# A nanobody against the helix and strand face of an EthD domain

This site on an EthD domain-containing protein asks a binder for two kinds of chemistry at once. An exposed strand offers backbone groups that need hydrogen-bond partners, while the helical surface beside it mixes very small residues with aromatic and polar side chains, making an uneven patch to cover. Nothing here has been assayed: all structures and effects on binding are computed.

Target sequence: MPTKITVLFDNPVDPQAFEEAYAGHLDLARALPGLQRLEAAKVWPKEDGSPTPAYRIVDLYFTDYDSASAAVTTPEAGAWFGDVQRLGTAGFKAIFFDVEESS

Starting nanobody: QVQLVESGGGVVQPGRSLRLSCAASGFTSSFNLEGWYRQAPGKQRELVASIFSNGSVTNYADSVKGRFTISRDNSKNTMYLQMNSLKPEDTAVYYCAKLDRDGAVITQYWGQGTQVTVSS

Modelled complex:
């Protein structure tokens, strides 16, 4: 089953500082062995400026669960998750998914 | 039950050293990304240093480079932060943290924190 790893960042205390620090993050993600595709997105703001359920998402696509599992044991994953920790001081989630449909 | 316990905090004069320890227990995953964070009063929590399971250091904050060293002793399941040339701006509560994988979920766990105070 095609597999993705999703990192979902919670709303940072200082979004401008987060965006400055975010530079280079995707280069670390792209270095993961076996990575097939990367998607990165920013959550659309509410009109009233109130907190959204999340702030940013990074999706990393792999051939299957075994390839995704192998990737997270590598030095490249250490660098990427180290940067996730650096950025995600207000919180984050990292989850593996089966990709049931992709067009 | 997973647990992270910090120790080694204290009150020291500027220019002195401290070594923080973080003992980990109950974690079963081979995925290990461990780190030290700190939070000063009125400040955001920041990553100080992090180390991956293969022993490679993954981060140091710019403000601590050359002064702090993160390390790990796998036989004791313990992470260390050697803090040399301490400055008043290093005053904070220091937390150890660990990213651990439980199947499909990677979760960050936190210790209770240990106070470091650098003052003359």
């Amino acid at each position: 089953m095609p597999t993705k790893i999703t990192v979902l960042f919670d709303n940072p205390v200082d979004p401008q500082a987060f965006e400055e620090a975010y530079a280079g993050h995707l280069d670390l993600a792209r270095a993961l062995p076996g990575l097939q595709r990367l998607e990165a997105a920013k959550v659309w703001p509410k009109e009233d400026g109130s907190p959204t359920p999340a702030y940013r998402i990074v999706d990393l696509y792999f051939t299957d669960y075994d390839s995704a599992s192998a990737a997270v044991t590598t030095p490249e994953a250490g660098a990427w998750f180290g940067d996730v920790q650096r950025l995600g001081t207000a919180g984050f989630k990292a989850i593996f998914f089966d990709v049931e449909e992709s067009s | 039950q997973v647990q992270l316990v910090e120790s080694g905090g204290g009150v020291v004069q500027p220019g002195r050293s401290l070594r923080l320890s973080c003992a980990a227990s109950g974690f079963t995953s081979s995925f290990n990304l461990e780190g030290w964070y700190r939070q000063a009063p009125g400040k955001q929590r920041e990553l100080v240093a992090s180390i991956f399971s293969n022993g490679s250091v993954t981060n140091y904050a710019d403000s601590v480079k050359g002064r702090f060293t993160i390390s790990r002793d796998n036989s004791k399941n313990t992470m260390y932060l050697q803090m040399n040339s301490l400055k008043p701006e290093d005053t904070a509560v220091y937390y150890c943290a660990k990213l651990d994988r439980d199947g499909a979920v990677i979760t960050q766990y936190w210790g209770q924190g240990t106070q470091v105070t650098v003052s003359s």

Residues are numbered sequentially along each chain, not by an antibody scheme. In the starting model, the binder's CDR3 pairs with the target strand at A94 and F96, while CDR1 and CDR2 cover the target from V72 to Q85. Framework residues reach target V13, Q85, R86 and T89. Each variant is compared with the parent, meaning the best design up to that point.

## The CDR3 strand pairing and CDR1

A104G in the binder is expected to raise affinity for the target. Glycine gives up alanine's side-chain contact with target F96 but keeps the backbone hydrogen bond to it. In CDR2, binder V57 meets target P75 as binder T58 leaves target G78. The contacts offer no clear cause, though glycine may let CDR3 adopt a less strained backbone. This variant becomes the parent.

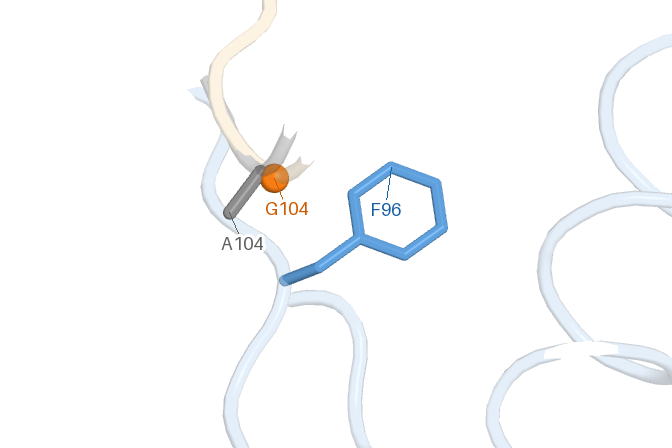
A104G beside target F96, with the old side chain in gray, the new residue in orange and the target in blue. Throughout, dashed lines are the polar contacts of just the one model drawn; some don't hold up in repeat predictions, and the text doesn't count them.

In the presence of G104W, predicted binding is greatly diminished. The backbone bond survives, and the indole adds contacts with target Y65 and F96. That extra surface apparently cannot repay the cost of replacing glycine with so bulky a residue, and the parent keeps G104.

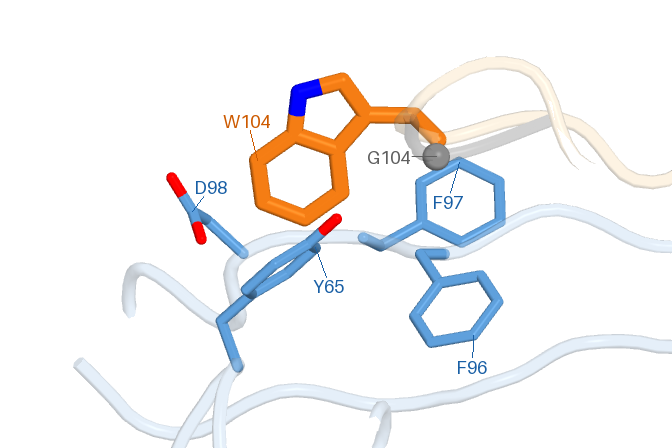
G104W with target Y65, F96, F97 and D98.

L33S improves modelled binding. In CDR1, leucine lies against target F81 and Q85, whereas serine forms a hydrogen bond with Q85. A small polar partner plausibly suits the glutamine amide better than a hydrocarbon does. The substitution joins A104G in the parent.

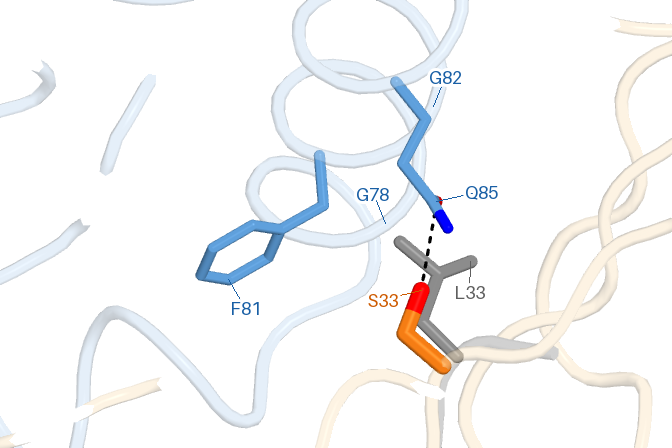
L33S with target G78, F81, G82 and Q85.

G104L is expected to lower affinity for the target. Like tryptophan, leucine reaches target Y65 and F96 with the backbone bond intact. Elsewhere, binder Q108 gains a hydrogen bond to target Q85, and the backbone of binder R45 loses one to target T89. Added hydrophobic contact again seems a poor trade for glycine, which stays.

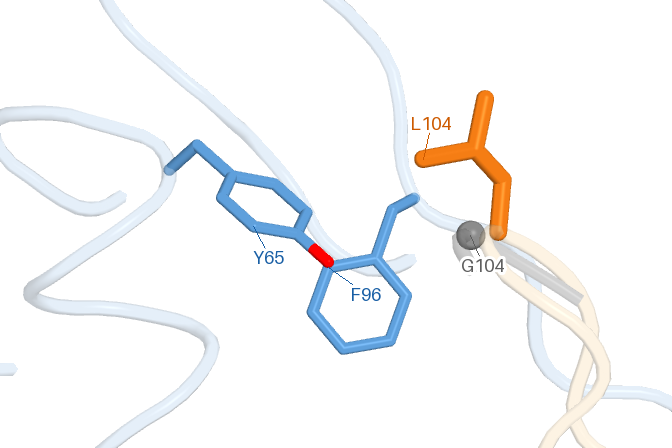
G104L beside target Y65 and F96.

## CDR2 and CDR1 on the helical surface

With V57Y, binding appears diminished in the model. This CDR2 valine rests on target P75 and G78, while tyrosine contacts G78 and A79. A compact aliphatic group may fit against the proline ring better than a long aromatic one, and the parent retains V57.

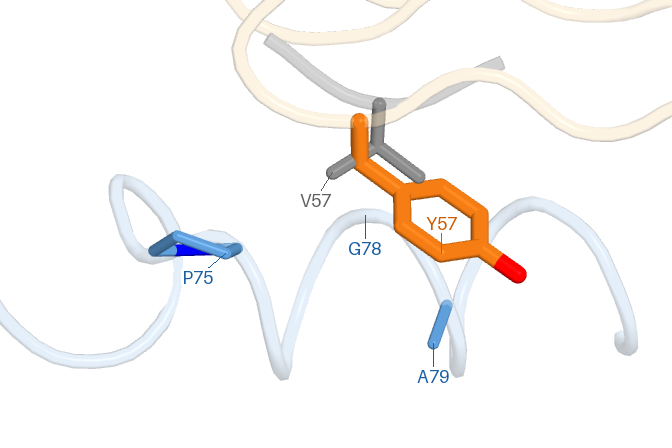
V57Y with target P75, G78 and A79.

G55A is predicted to improve binding. Glycine at this CDR2 position has no lasting contact with the target, but the alanine methyl touches target T74 and P75. It probably fills a small gap at the start of the helix, outweighing the loss of contact between binder L99 and target F81. A55 is carried forward with S33 and G104.

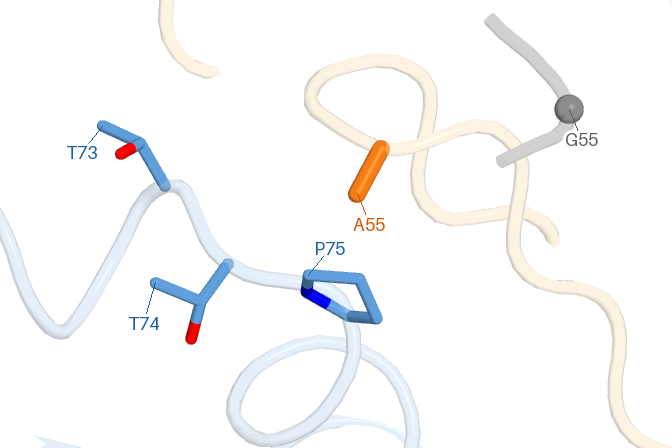
G55A near target T73, T74 and P75, with the old binder laid onto the new pose.

F52Y in the binder is expected to lower affinity. The CDR2 phenylalanine sits among target T73, A77, G78 and F81. Tyrosine forms a hydrogen bond to the backbone of target V72 but loses T73 and F81, suggesting that accommodating the hydroxyl draws the ring out of a better position. The parent is unchanged.

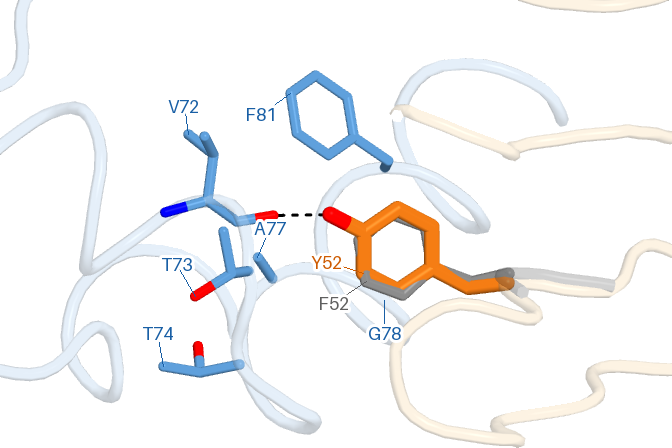
F52Y among target V72, T73, T74, A77, G78 and F81.

In the presence of F31I, computed binding appears essentially unaffected. Isoleucine preserves this CDR1 position's contact with target F81 and adds V72. Binder L99 also regains target F81, and binder Q108 bonds to target Q85. Hydrophobic bulk seems sufficient here without an aromatic ring, but with no clear advantage the parent keeps F31.

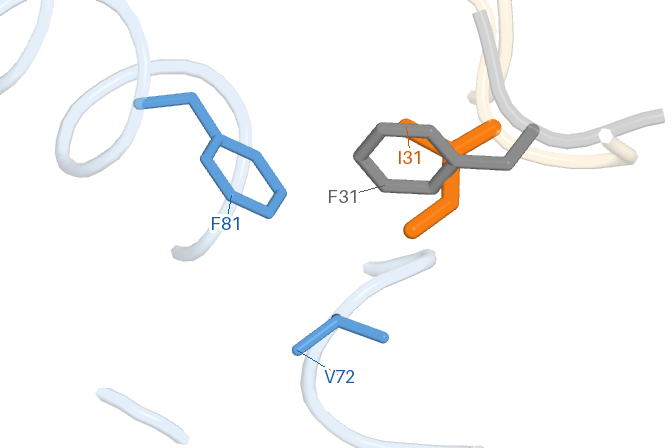
F31I beside target V72 and F81.

A55S weakens predicted binding. Serine does not sustain alanine's contacts with target T74 and P75, although binder L99 returns to target F81. The hydroxyl may prefer solvent to this small patch, and the substitution is dropped.

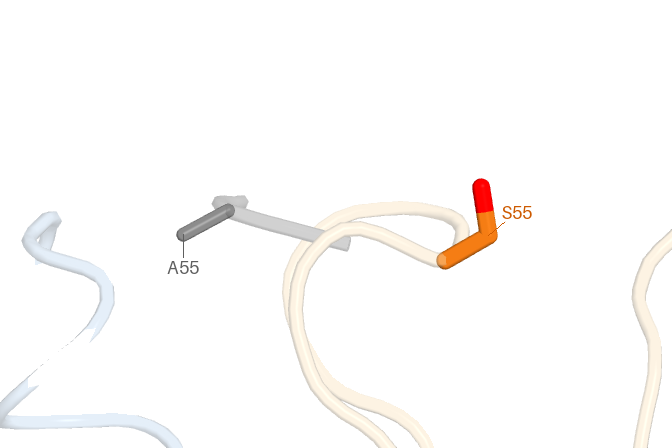
A55S with the old binder laid onto the new pose and no target residue near enough to draw.

F52I is expected to lower affinity sharply. Isoleucine reaches only target G78, giving up T73, A77 and F81, and binder L47 also loses touch with target Q85. A shorter, branched side chain probably cannot span the surface that the flat ring covers. F52 stays.

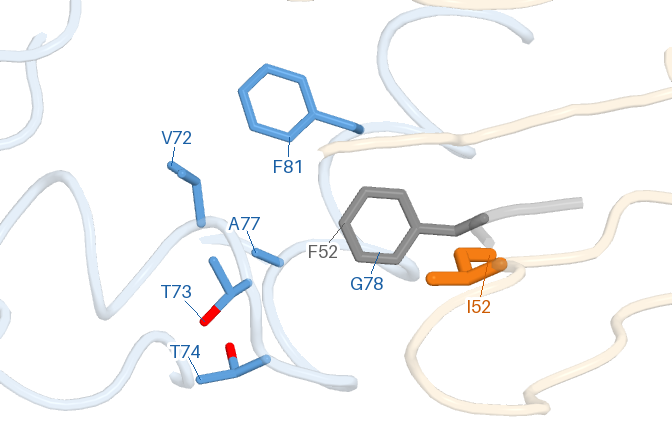
F52I among target V72, T73, T74, A77, G78 and F81.

With A55L, modelled binding appears diminished. Leucine touches target T74 and P75 just as alanine does, but binder F52 loses target A77 while binder L99 regains target F81. The larger group may push CDR2 slightly out of place, and the parent retains alanine.

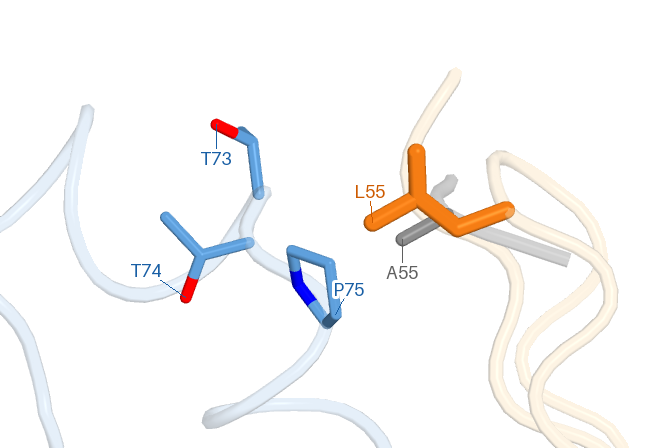
A55L near target T73, T74 and P75.

## CDR3 and the base of CDR2

G104N weakens computed binding. Asparagine keeps the backbone bond, contacts target Y65 and F96, and adds a hydrogen bond to Y65. Nearby, binder V105 picks up target I95 and binder I106 loses target F96. Even a polar side chain with a partner seems unable to make up for glycine's backbone freedom, so G104 remains.

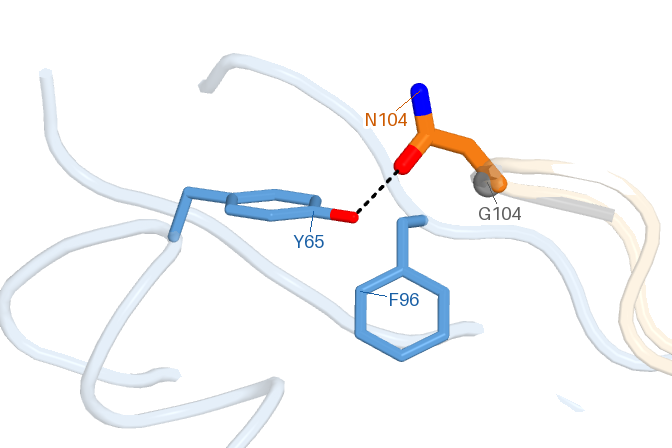
G104N beside target Y65 and F96.

L99I in the binder is expected to lower affinity by a large margin. Both isomers contact target Q85 and F92 from CDR3, so the contacts do not explain the drop. Branching closer to the backbone might disturb the fit, but that is conjecture. The parent keeps L99.

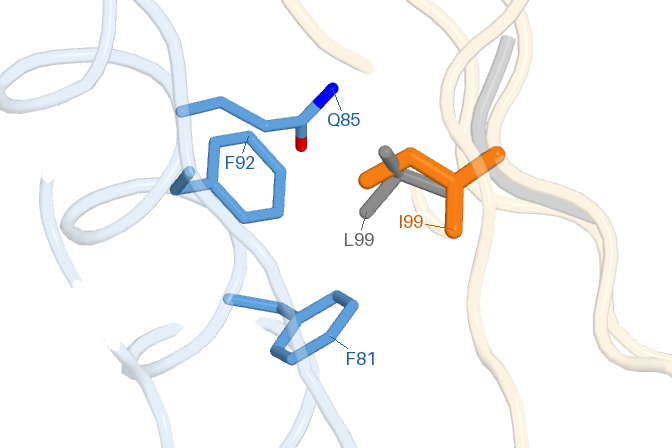
L99I with target F81, Q85 and F92.

In the presence of S50E, predicted binding is diminished. Serine at the base of CDR2 only grazes target G82 and Q85, and glutamate merely brushes these and G78. However, binder Y37 loses its hydrogen bond to the backbone of target Q85, and binder F52 loses target A77. A longer, charged group without a partner probably unsettles its neighbours, and it is not kept.

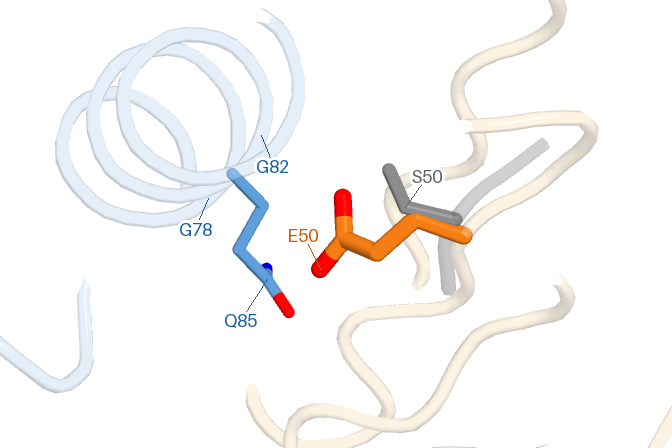
S50E with target G78, G82 and Q85.

R101V weakens binding in the model. The CDR3 arginine forms hydrogen bonds with target Y65 and S69 and lies against F96, whereas valine makes no stable contact. A new bond from binder Q108 to target Q85 apparently does not compensate, and arginine stays.

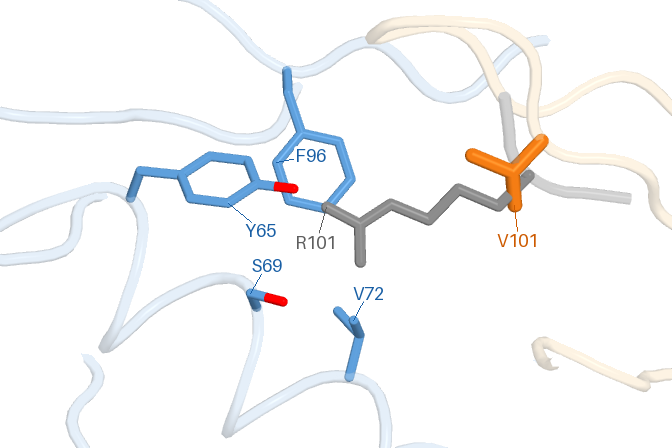
R101V with target Y65, S69, V72 and F96.

G104E is expected to lower affinity for the target. Glutamate holds the backbone bond and adds side-chain contact with target F96, while binder L99 regains target F81 and binder Q108 bonds to target Q85. These gains do not account for the result, which again points to a preference for glycine itself. The parent is unchanged.

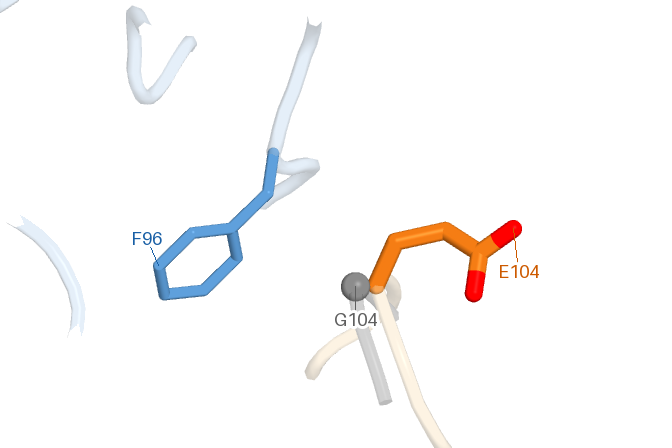
G104E beside target F96.

With R101G, computed binding appears diminished. Arginine's links to target Y65, S69 and F96 all disappear. Binder L99 also leaves target Q85 and binder I106 leaves target F81, although binder Q108 gains a bond to Q85. As with valine, the likely cost is the loss of a long hydrogen-bond donor, and R101 is retained.

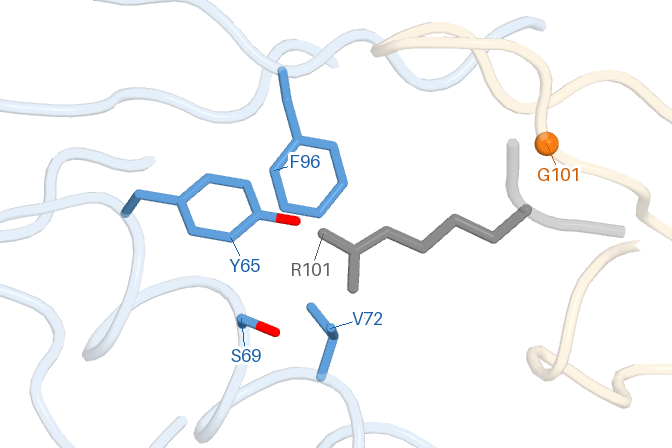
R101G with target Y65, S69, V72 and F96.

## The whole interface

The best design carries L33S, G55A and A104G. It is predicted to bind far better than the starting nanobody, and its interface is modelled with confidence.

Its sequence: QVQLVESGGGVVQPGRSLRLSCAASGFTSSFNSEGWYRQAPGKQRELVASIFSNASVTNYADSVKGRFTISRDNSKNTMYLQMNSLKPEDTAVYYCAKLDRDGGVITQYWGQGTQVTVSS

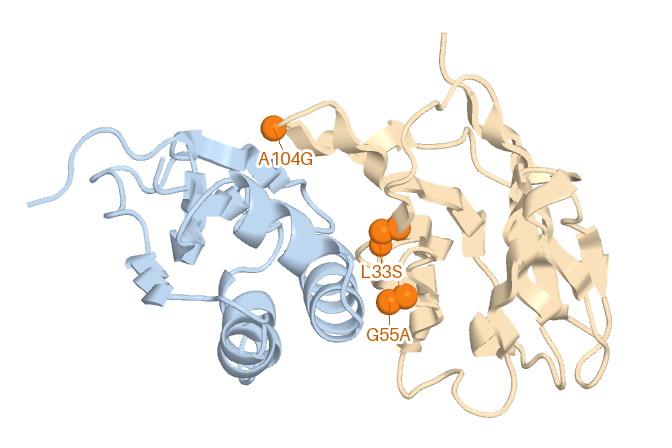
The final complex, with the target in pale blue, the binder in pale orange and the side chains that differ from the start as orange spheres.

Along the target strand, the predictions favor backbone pairing from binder G104 to target F96 and from binder I106 to target A94. Glycine outranks alanine, leucine, asparagine, glutamate and especially tryptophan at 104, despite touching less. Binder R101 supplies the reach and donors for target Y65 and S69, and leucine is strongly preferred to isoleucine at binder position 99, against target Q85 and F92.

On the helical surface, the predictions favor a plain phenyl ring at binder position 52, with compact nonpolar A55 and V57 around target P75. Binder position 33 does better with a small hydrogen-bonding partner for target Q85, while position 31 accepts either phenylalanine or isoleucine against target F81.

The binder changes to avoid, on these predictions, are a side chain at 104, a shortened one at 101, a hydroxylated or missing ring at 52, polarity or bulk at 55, a large aromatic at 57 and glutamate at 50. Extra contact alone is a poor guide to predicted affinity at this site.